User: My target is a SKP1-like protein from flowering plants (Mesangiospermae), possibly a single domain of it. What site does my 71-residue minibinder face?

Target sequence: MSTTTTTVKKIHLRSSDDQDFEVVEAAALWSQTIKNMIDDGYDNDIIPVPNIKGSVLAKVIEYCNKHHEAEAQAEPEAESSSSSTTPAPAVVDPKLKAWDAEFVDQDYPALFHLVMAANFLDIKDMLELTTQAVADKIKGKQPGEVREIFNIKNDFTPEEEEAIRSEHPWAYEED

Starting binder: QSIGEAARQVAKRIAIKFYELNKEAEDKGTINQTLQVYLIFLQWFKKEFNIDDKGVDEEIKRLRRIIKALQ

Predicted structure:
């Protein structure tokens, strides 16, 4: 009988500003991008994560760790004859749902950086969570109100402004 | 995936979720509002990430034209 203790495999990530992180492989697999790198044989290498600063990557890793932890707890360690490594289907966990709500309770710049990070790393559940959080914050607002919140003027370039003034304003459609 | 492509994808995804939350009376007004939200966030990403991308610039121009046509 083998009494082997399973060594936890770590994946080494490096942010765009050269901050280093180690992530349990199972947690890292929440990212399809990182999974693809692992499948391609880079699991013992430093995996660069372009376009994501360390401060943002740290929060991404926190998300992956939390969701991995929650999945492991939803699949209690019982004596199982199953040799399957497939995780059990996700169960709605009120504690995890509250955690997710707090995770996205960020100012708008921070939240948008998380959206971009989730997209680059192809973390489907995190992308869904963060984009939904943005949409929820602007639900029921008129576009003018959204422009005010995000400090985005409805400005045309000088070239566009001249074109509007010199033509009928209601007829800018071509074709 | 370039940063410009990512910005277009996420801005569009947010706009679609905004549409889904507000689509009880689907009409030209709702579609126009959705396109404006897409444009606003695409512009925000361009500014925040200092994106200099021809694809982003062309999409902004396209959105402005469509939005005007729907007014």
């Amino acid at each position: 009988m083998s009494t082997t203790t399973t060594t936890v495999k770590k994946i080494h990530l490096r942010s765009s500003d050269d901050q280093d992180f180690e992530v349990v492989e199972a947690a890292a697999l929440w990212s399809q991008t990182i999974k693809n790198m692992i499948d391609d044989g880079y699991d013992n290498d430093i995996i660069p994560v372009p376009n994501i600063k360390g401060s943002v990557l740290a929060k991404v890793i926190e998300y992956c760790n939390k969701h991995h932890e929650a999945e492991a707890q939803a699949e209690p360690e019982a004596e199982s004859s199953s040799s399957s490594t497939t995780p059990a289907p996700a169960v709605v966990d009120p504690k995890l749902k509250a955690w997710d709500a707090e995770f996205v309770d960020q100012d708008y710049p921070a939240l948008f950086h998380l959206v971009m990070a989730a997209n680059f790393l192809d973390i489907k559940d995190m992308l869904e969570l963060t984009t939904q959080a943005v949409a929820d914050k602007i639900k029921g607002k008129q576009p003018g109100e959204v422009r005010e919140i995000f400090n985005i003027k409805n400005d045309f370039t000088p070239e566009e402004e001249e074109a509007i003034r010199s033509e009928h304003p209601w007829a800018y459609e071509e074709d | 995936q370039s940063i410009g492509e990512a910005a277009r994808q996420v801005a569009k995804r947010i706009a679609i979720k905004f549409y889904e939350l507000n689509k009880e009376a689907e009409d030209k007004g709702t579609i126009n509002q959705t396109l404006q939200v897409y444009l606003i966030f695409l512009q925000w990403f361009k500014k925040e990430f200092n994106i200099d991308d021809k694809g982003v610039d062309e999409e902004i121009k396209r959105l402005r034209r469509i939005i005007k046509a729907l007014q």

Reply: The site is a mostly helical, largely nonpolar surface bordered by polar and charged residues, and the binder meets it mainly with its first two helices. All structures and outcomes here are computed predictions, not laboratory measurements.

User: What happens on changing binder phenylalanine 49 to glutamate?

Reply: The variant ranks lower, so the starting design stays. In helix 2, Phe49 rests against target His113 and Met116. Glutamate hydrogen-bonds to His113 but gives up Met116. Binder Glu48 also loses its hydrogen bond to His113, and binder Phe41 its contact with target Val146. A charged group seems a poor substitute for a ring covering the methionine.

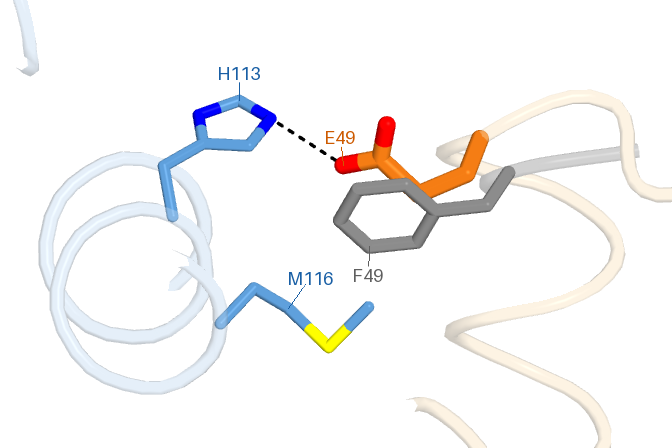
Phenylalanine 49 to glutamate beside target His113 and Met116, with the old side chain gray, the new one orange and target residues blue. These views use one predicted model apiece and draw its polar contacts as dashes; the discussion ignores those that don't recur across predictions.

User: And lysine 17 to phenylalanine?

Reply: Predicted affinity decreases sharply, and the replacement is dropped. From helix 1, Lys17 forms a salt bridge with target Glu128, lies against Thr131 and Gln132, and hydrogen-bonds to Gln132. Phenylalanine can make neither polar interaction, which may explain the loss, but the variant cannot be placed reliably, so its contacts are unknown.

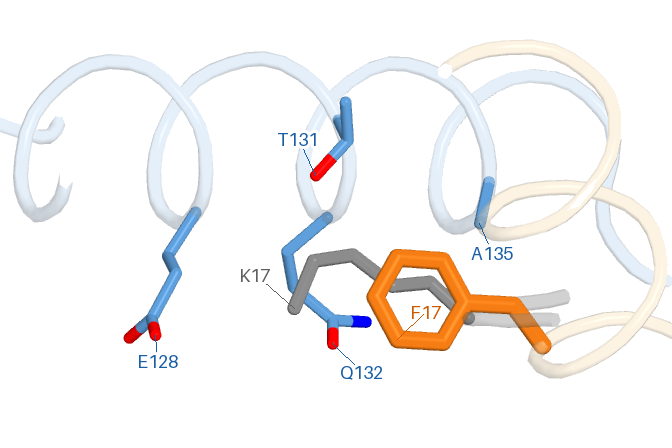
Lysine 17 to phenylalanine, with target Glu128, Thr131, Gln132 and Ala135.

User: What about glutamine 1 to tryptophan?

Reply: It ranks about the same and is not kept. At the binder's tip, a hydrogen bond to target Asn119 gives way to packing against Phe120, apparently an even trade.

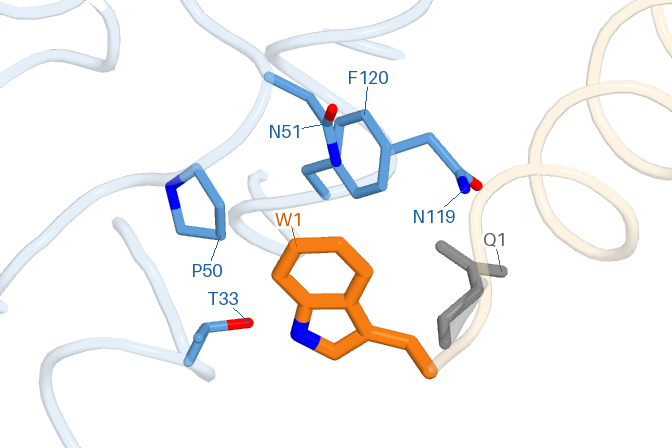
Glutamine 1 to tryptophan, near target Asn51, Asn119 and Phe120.

User: How does phenylalanine 41 to leucine fare?

Reply: This variant is predicted to bind far more tightly and becomes the best design so far. Phe41, in helix 2, touches target Phe112, Val134, Ile138, Val146 and Phe150. Leucine retains only Phe112 and Phe150, while binder Phe18 gains contact with target Lys139. The contacts alone do not explain so large a gain. Perhaps the smaller, still nonpolar side chain fits this hydrophobic patch with less strain.

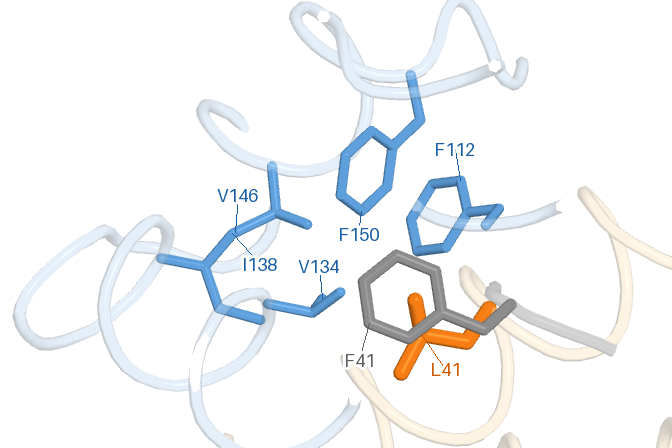
Phenylalanine 41 to leucine among target Phe112, Val134, Ile138, Val146 and Phe150.

User: With Leu41 carried forward, what does lysine 61 to histidine do?

Reply: Predicted affinity hardly changes, so lysine stays. This helix 3 position exchanges contact with target Glu160 for contact with His168, with no evident advantage to either.

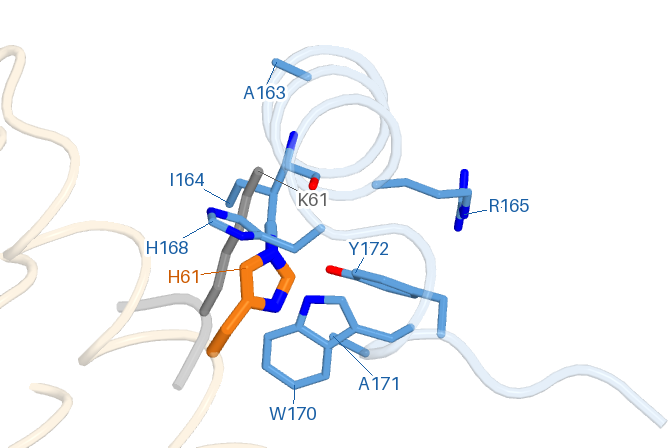
Lysine 61 to histidine, with target residues including Ile164, His168 and Trp170.

User: What about leucine 21 to glycine?

Reply: The replacement is computed to be roughly neutral and is not adopted. Leu21, in helix 1, lies against target Ala135 and Lys139, whereas glycine only grazes Lys139. Lost packing and glycine's low helix propensity would usually carry a cost, so the contacts leave this result unexplained.

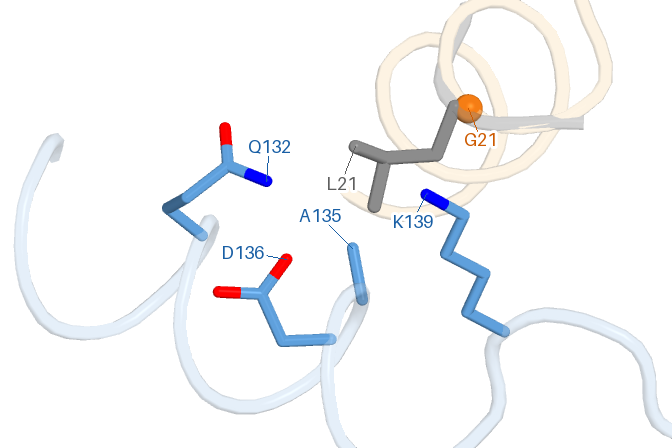
Leucine 21 to glycine, facing target Gln132, Ala135, Asp136 and Lys139.

User: And glutamine 33 to serine?

Reply: The ranking is about level, and glutamine remains. In helix 2, serine preserves the contact with target Pro143 but loses the hydrogen bond to Gln142. That bond may be worth little because water can satisfy the same groups.

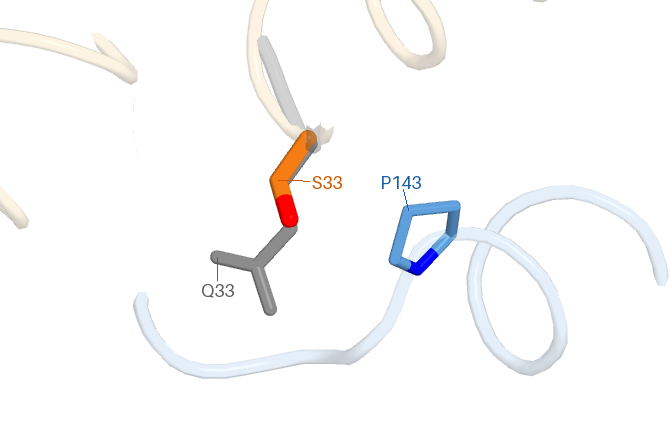
Glutamine 33 to serine by target Pro143, with the old binder overlaid on the new pose.

User: What comes of arginine 64 to methionine?

Reply: It is predicted to bind about as tightly, so arginine is retained. Both side chains reach from helix 3 to target Phe156, and binder Arg65 gains a contact with target His168. Methionine plausibly stands in for the nonpolar stem of arginine.

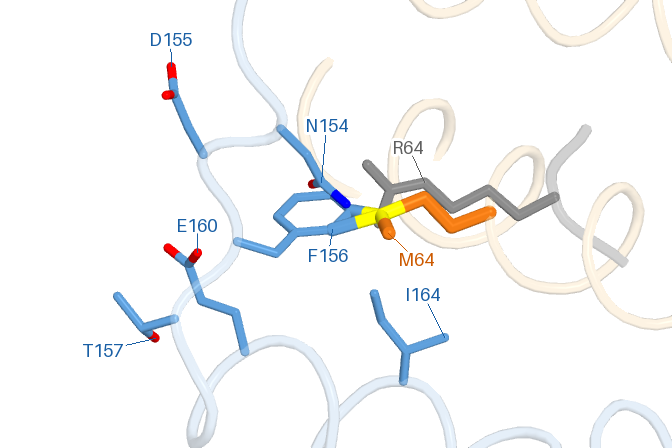
Arginine 64 to methionine, near target Asp155, Phe156 and Glu160.

User: How does the trial of arginine 13 to alanine turn out?

Reply: Predicted affinity is essentially unchanged, and the replacement is set aside. Arg13, in helix 1, lies along target Leu127 and Thr131, while alanine just brushes Thr131. The long side chain's packing seems to add little.

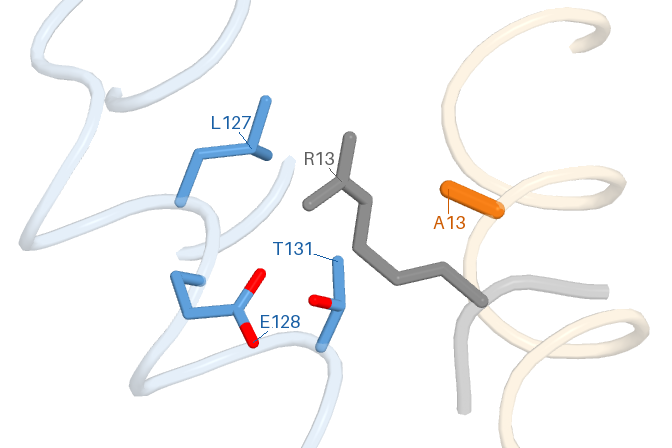
Arginine 13 to alanine, opposite target Leu127, Glu128 and Thr131.

User: And lysine 47 to arginine?

Reply: It ranks alongside the best design so far, which keeps its lysine. Lys47, in helix 2, scarcely reaches target Asn151, whereas arginine hydrogen-bonds to the backbone of Phe150 and Asn151. The cost of immobilizing arginine and shedding its water may offset those bonds.

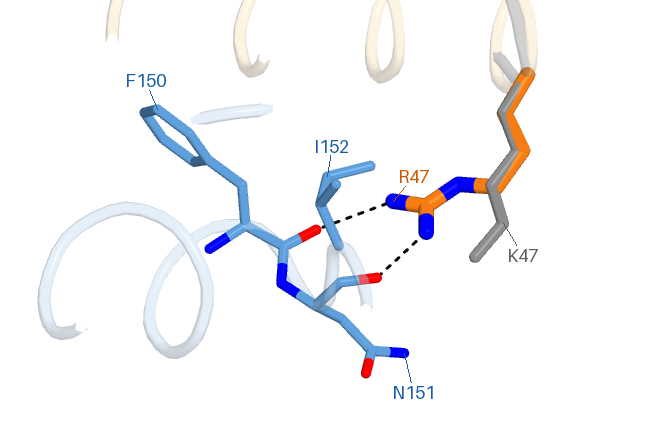
Lysine 47 to arginine by target Phe150, Asn151 and Ile152, with the old binder overlaid on the new pose.

User: What does isoleucine 14 to asparagine do?

Reply: It is computed to be strongly unfavorable, so isoleucine stays. Ile14, in helix 1, sits against target Thr131 and Val134, and asparagine keeps only Thr131. Binder Ala6 also loses target Met116, although binder Lys17 gains target Ala135. The likely problem is a polar amide facing a nonpolar surface that cannot replace its hydrogen bonds to water.

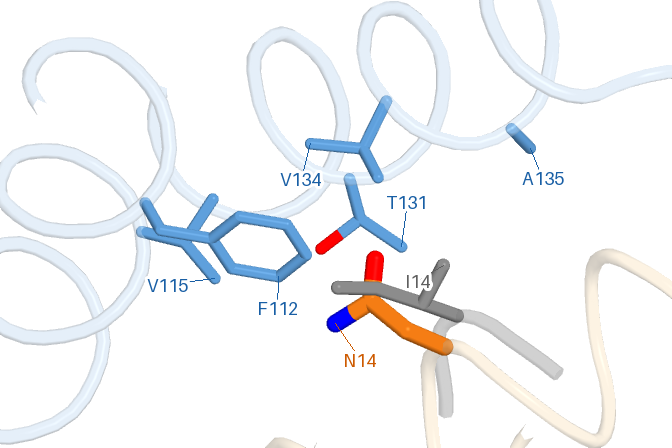
Isoleucine 14 to asparagine among target Phe112, Val115, Thr131, Val134 and Ala135.

User: What about lysine 61 to asparagine?

Reply: The ranking barely moves, and lysine again remains. Asparagine gives up target Glu160 and finds no lasting partner. Elsewhere, binder Gln36 gains a hydrogen bond to target Arg147, and binder Arg64 a contact with target Asp155. Together with the histidine trial, this suggests that position 61 is tolerant.

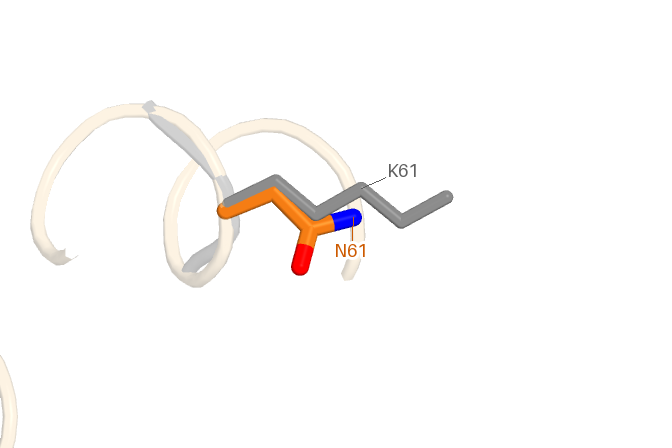
Lysine 61 to asparagine, with the old binder overlaid on the new pose and no target residue near enough to draw.

User: How does glycine 29 to isoleucine fare?

Reply: Predicted affinity increases, making this the best design so far. Gly29, in the loop between helices 1 and 2, has no persistent target contact, and isoleucine only skims target Lys141 and Gln142. Such light contact hardly explains the gain. The branched residue might also restrict a flexible loop in a useful way.

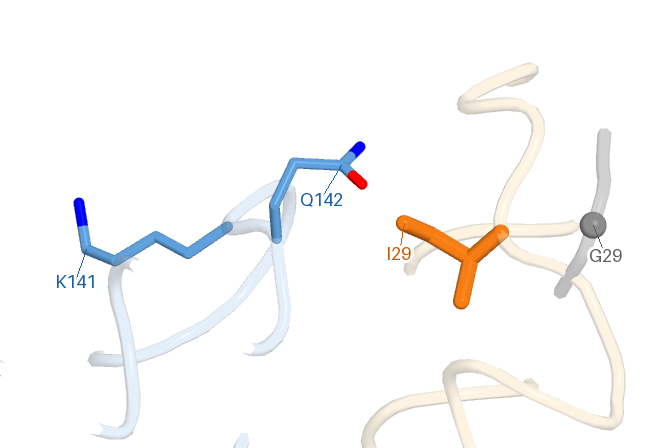
Glycine 29 to isoleucine by target Lys141 and Gln142, with the old binder overlaid on the new pose.

User: With Ile29 and Leu41 in place, what about tryptophan 44 to tyrosine?

Reply: This is computed to be about neutral, so tryptophan stays. In helix 2, tyrosine holds on to target Phe112, Phe150 and Ile152 but loses Pro109. Binder Ile14 gains target Ala135, and binder Lys47 hydrogen-bonds to the target's Phe150 backbone, while binder Leu39 and Lys68 lose target Phe156 and Glu160, respectively. The smaller aromatic ring appears to cover enough of the patch.

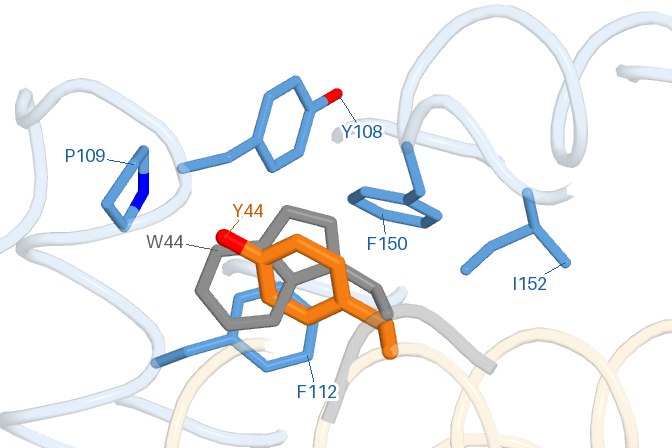
Tryptophan 44 to tyrosine among target Tyr108, Pro109, Phe112, Phe150 and Ile152.

User: And isoleucine 3 to leucine?

Reply: The two rank about equally, and isoleucine is kept. Near the start of helix 1, Ile3 touches target Asn51. Leucine also reaches target Phe120, but these similar nonpolar side chains seem interchangeable here.

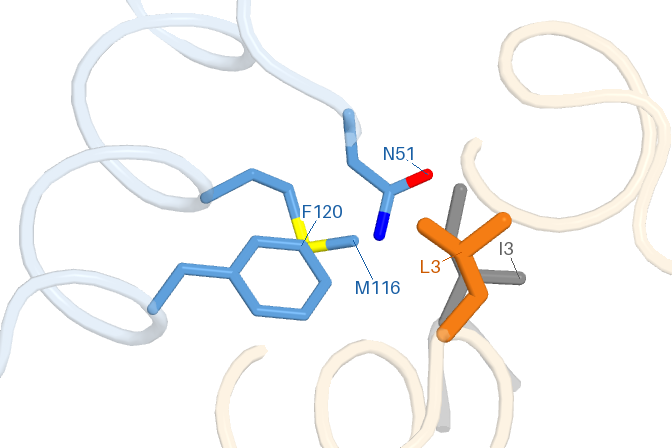
Isoleucine 3 to leucine, with target Asn51, Met116 and Phe120.

User: Which design is best overall?

Reply: It combines phenylalanine 41 to leucine with glycine 29 to isoleucine. It ranks far higher than the start, and its interface is predicted with confidence.

Final binder: QSIGEAARQVAKRIAIKFYELNKEAEDKITINQTLQVYLILLQWFKKEFNIDDKGVDEEIKRLRRIIKALQ

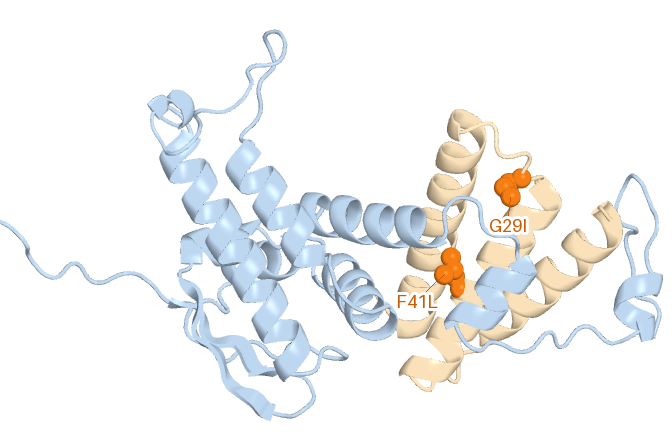
The final complex, with the target pale blue, the binder pale orange and the changed side chains, Ile29 and Leu41, as orange spheres.

User: What does this target want from a binder?

Reply: The predictions favor a nonpolar center with well-fitted side chains. That means binder Ile14 against target Val134, leucine in preference to phenylalanine at 41 against target Phe112 and Phe150, and binder Phe49 over target His113 and Met116. Either tryptophan or tyrosine serves at 44. Binder Val10, Phe18, Ile40 and Phe45 complete the modelled hydrophobic face, though no trial tests them.

Around that center, the predictions favor lysine at 17, which can pair with target Glu128, and isoleucine over glycine at loop position 29. Binder positions 1, 3, 13, 21, 33, 47, 61 and 64 tolerate the individual replacements tried, and extra contacts there need not raise predicted affinity. The predictions argue against a polar amide at 14, a negative charge at 49, and an aromatic ring in place of the lysine at 17.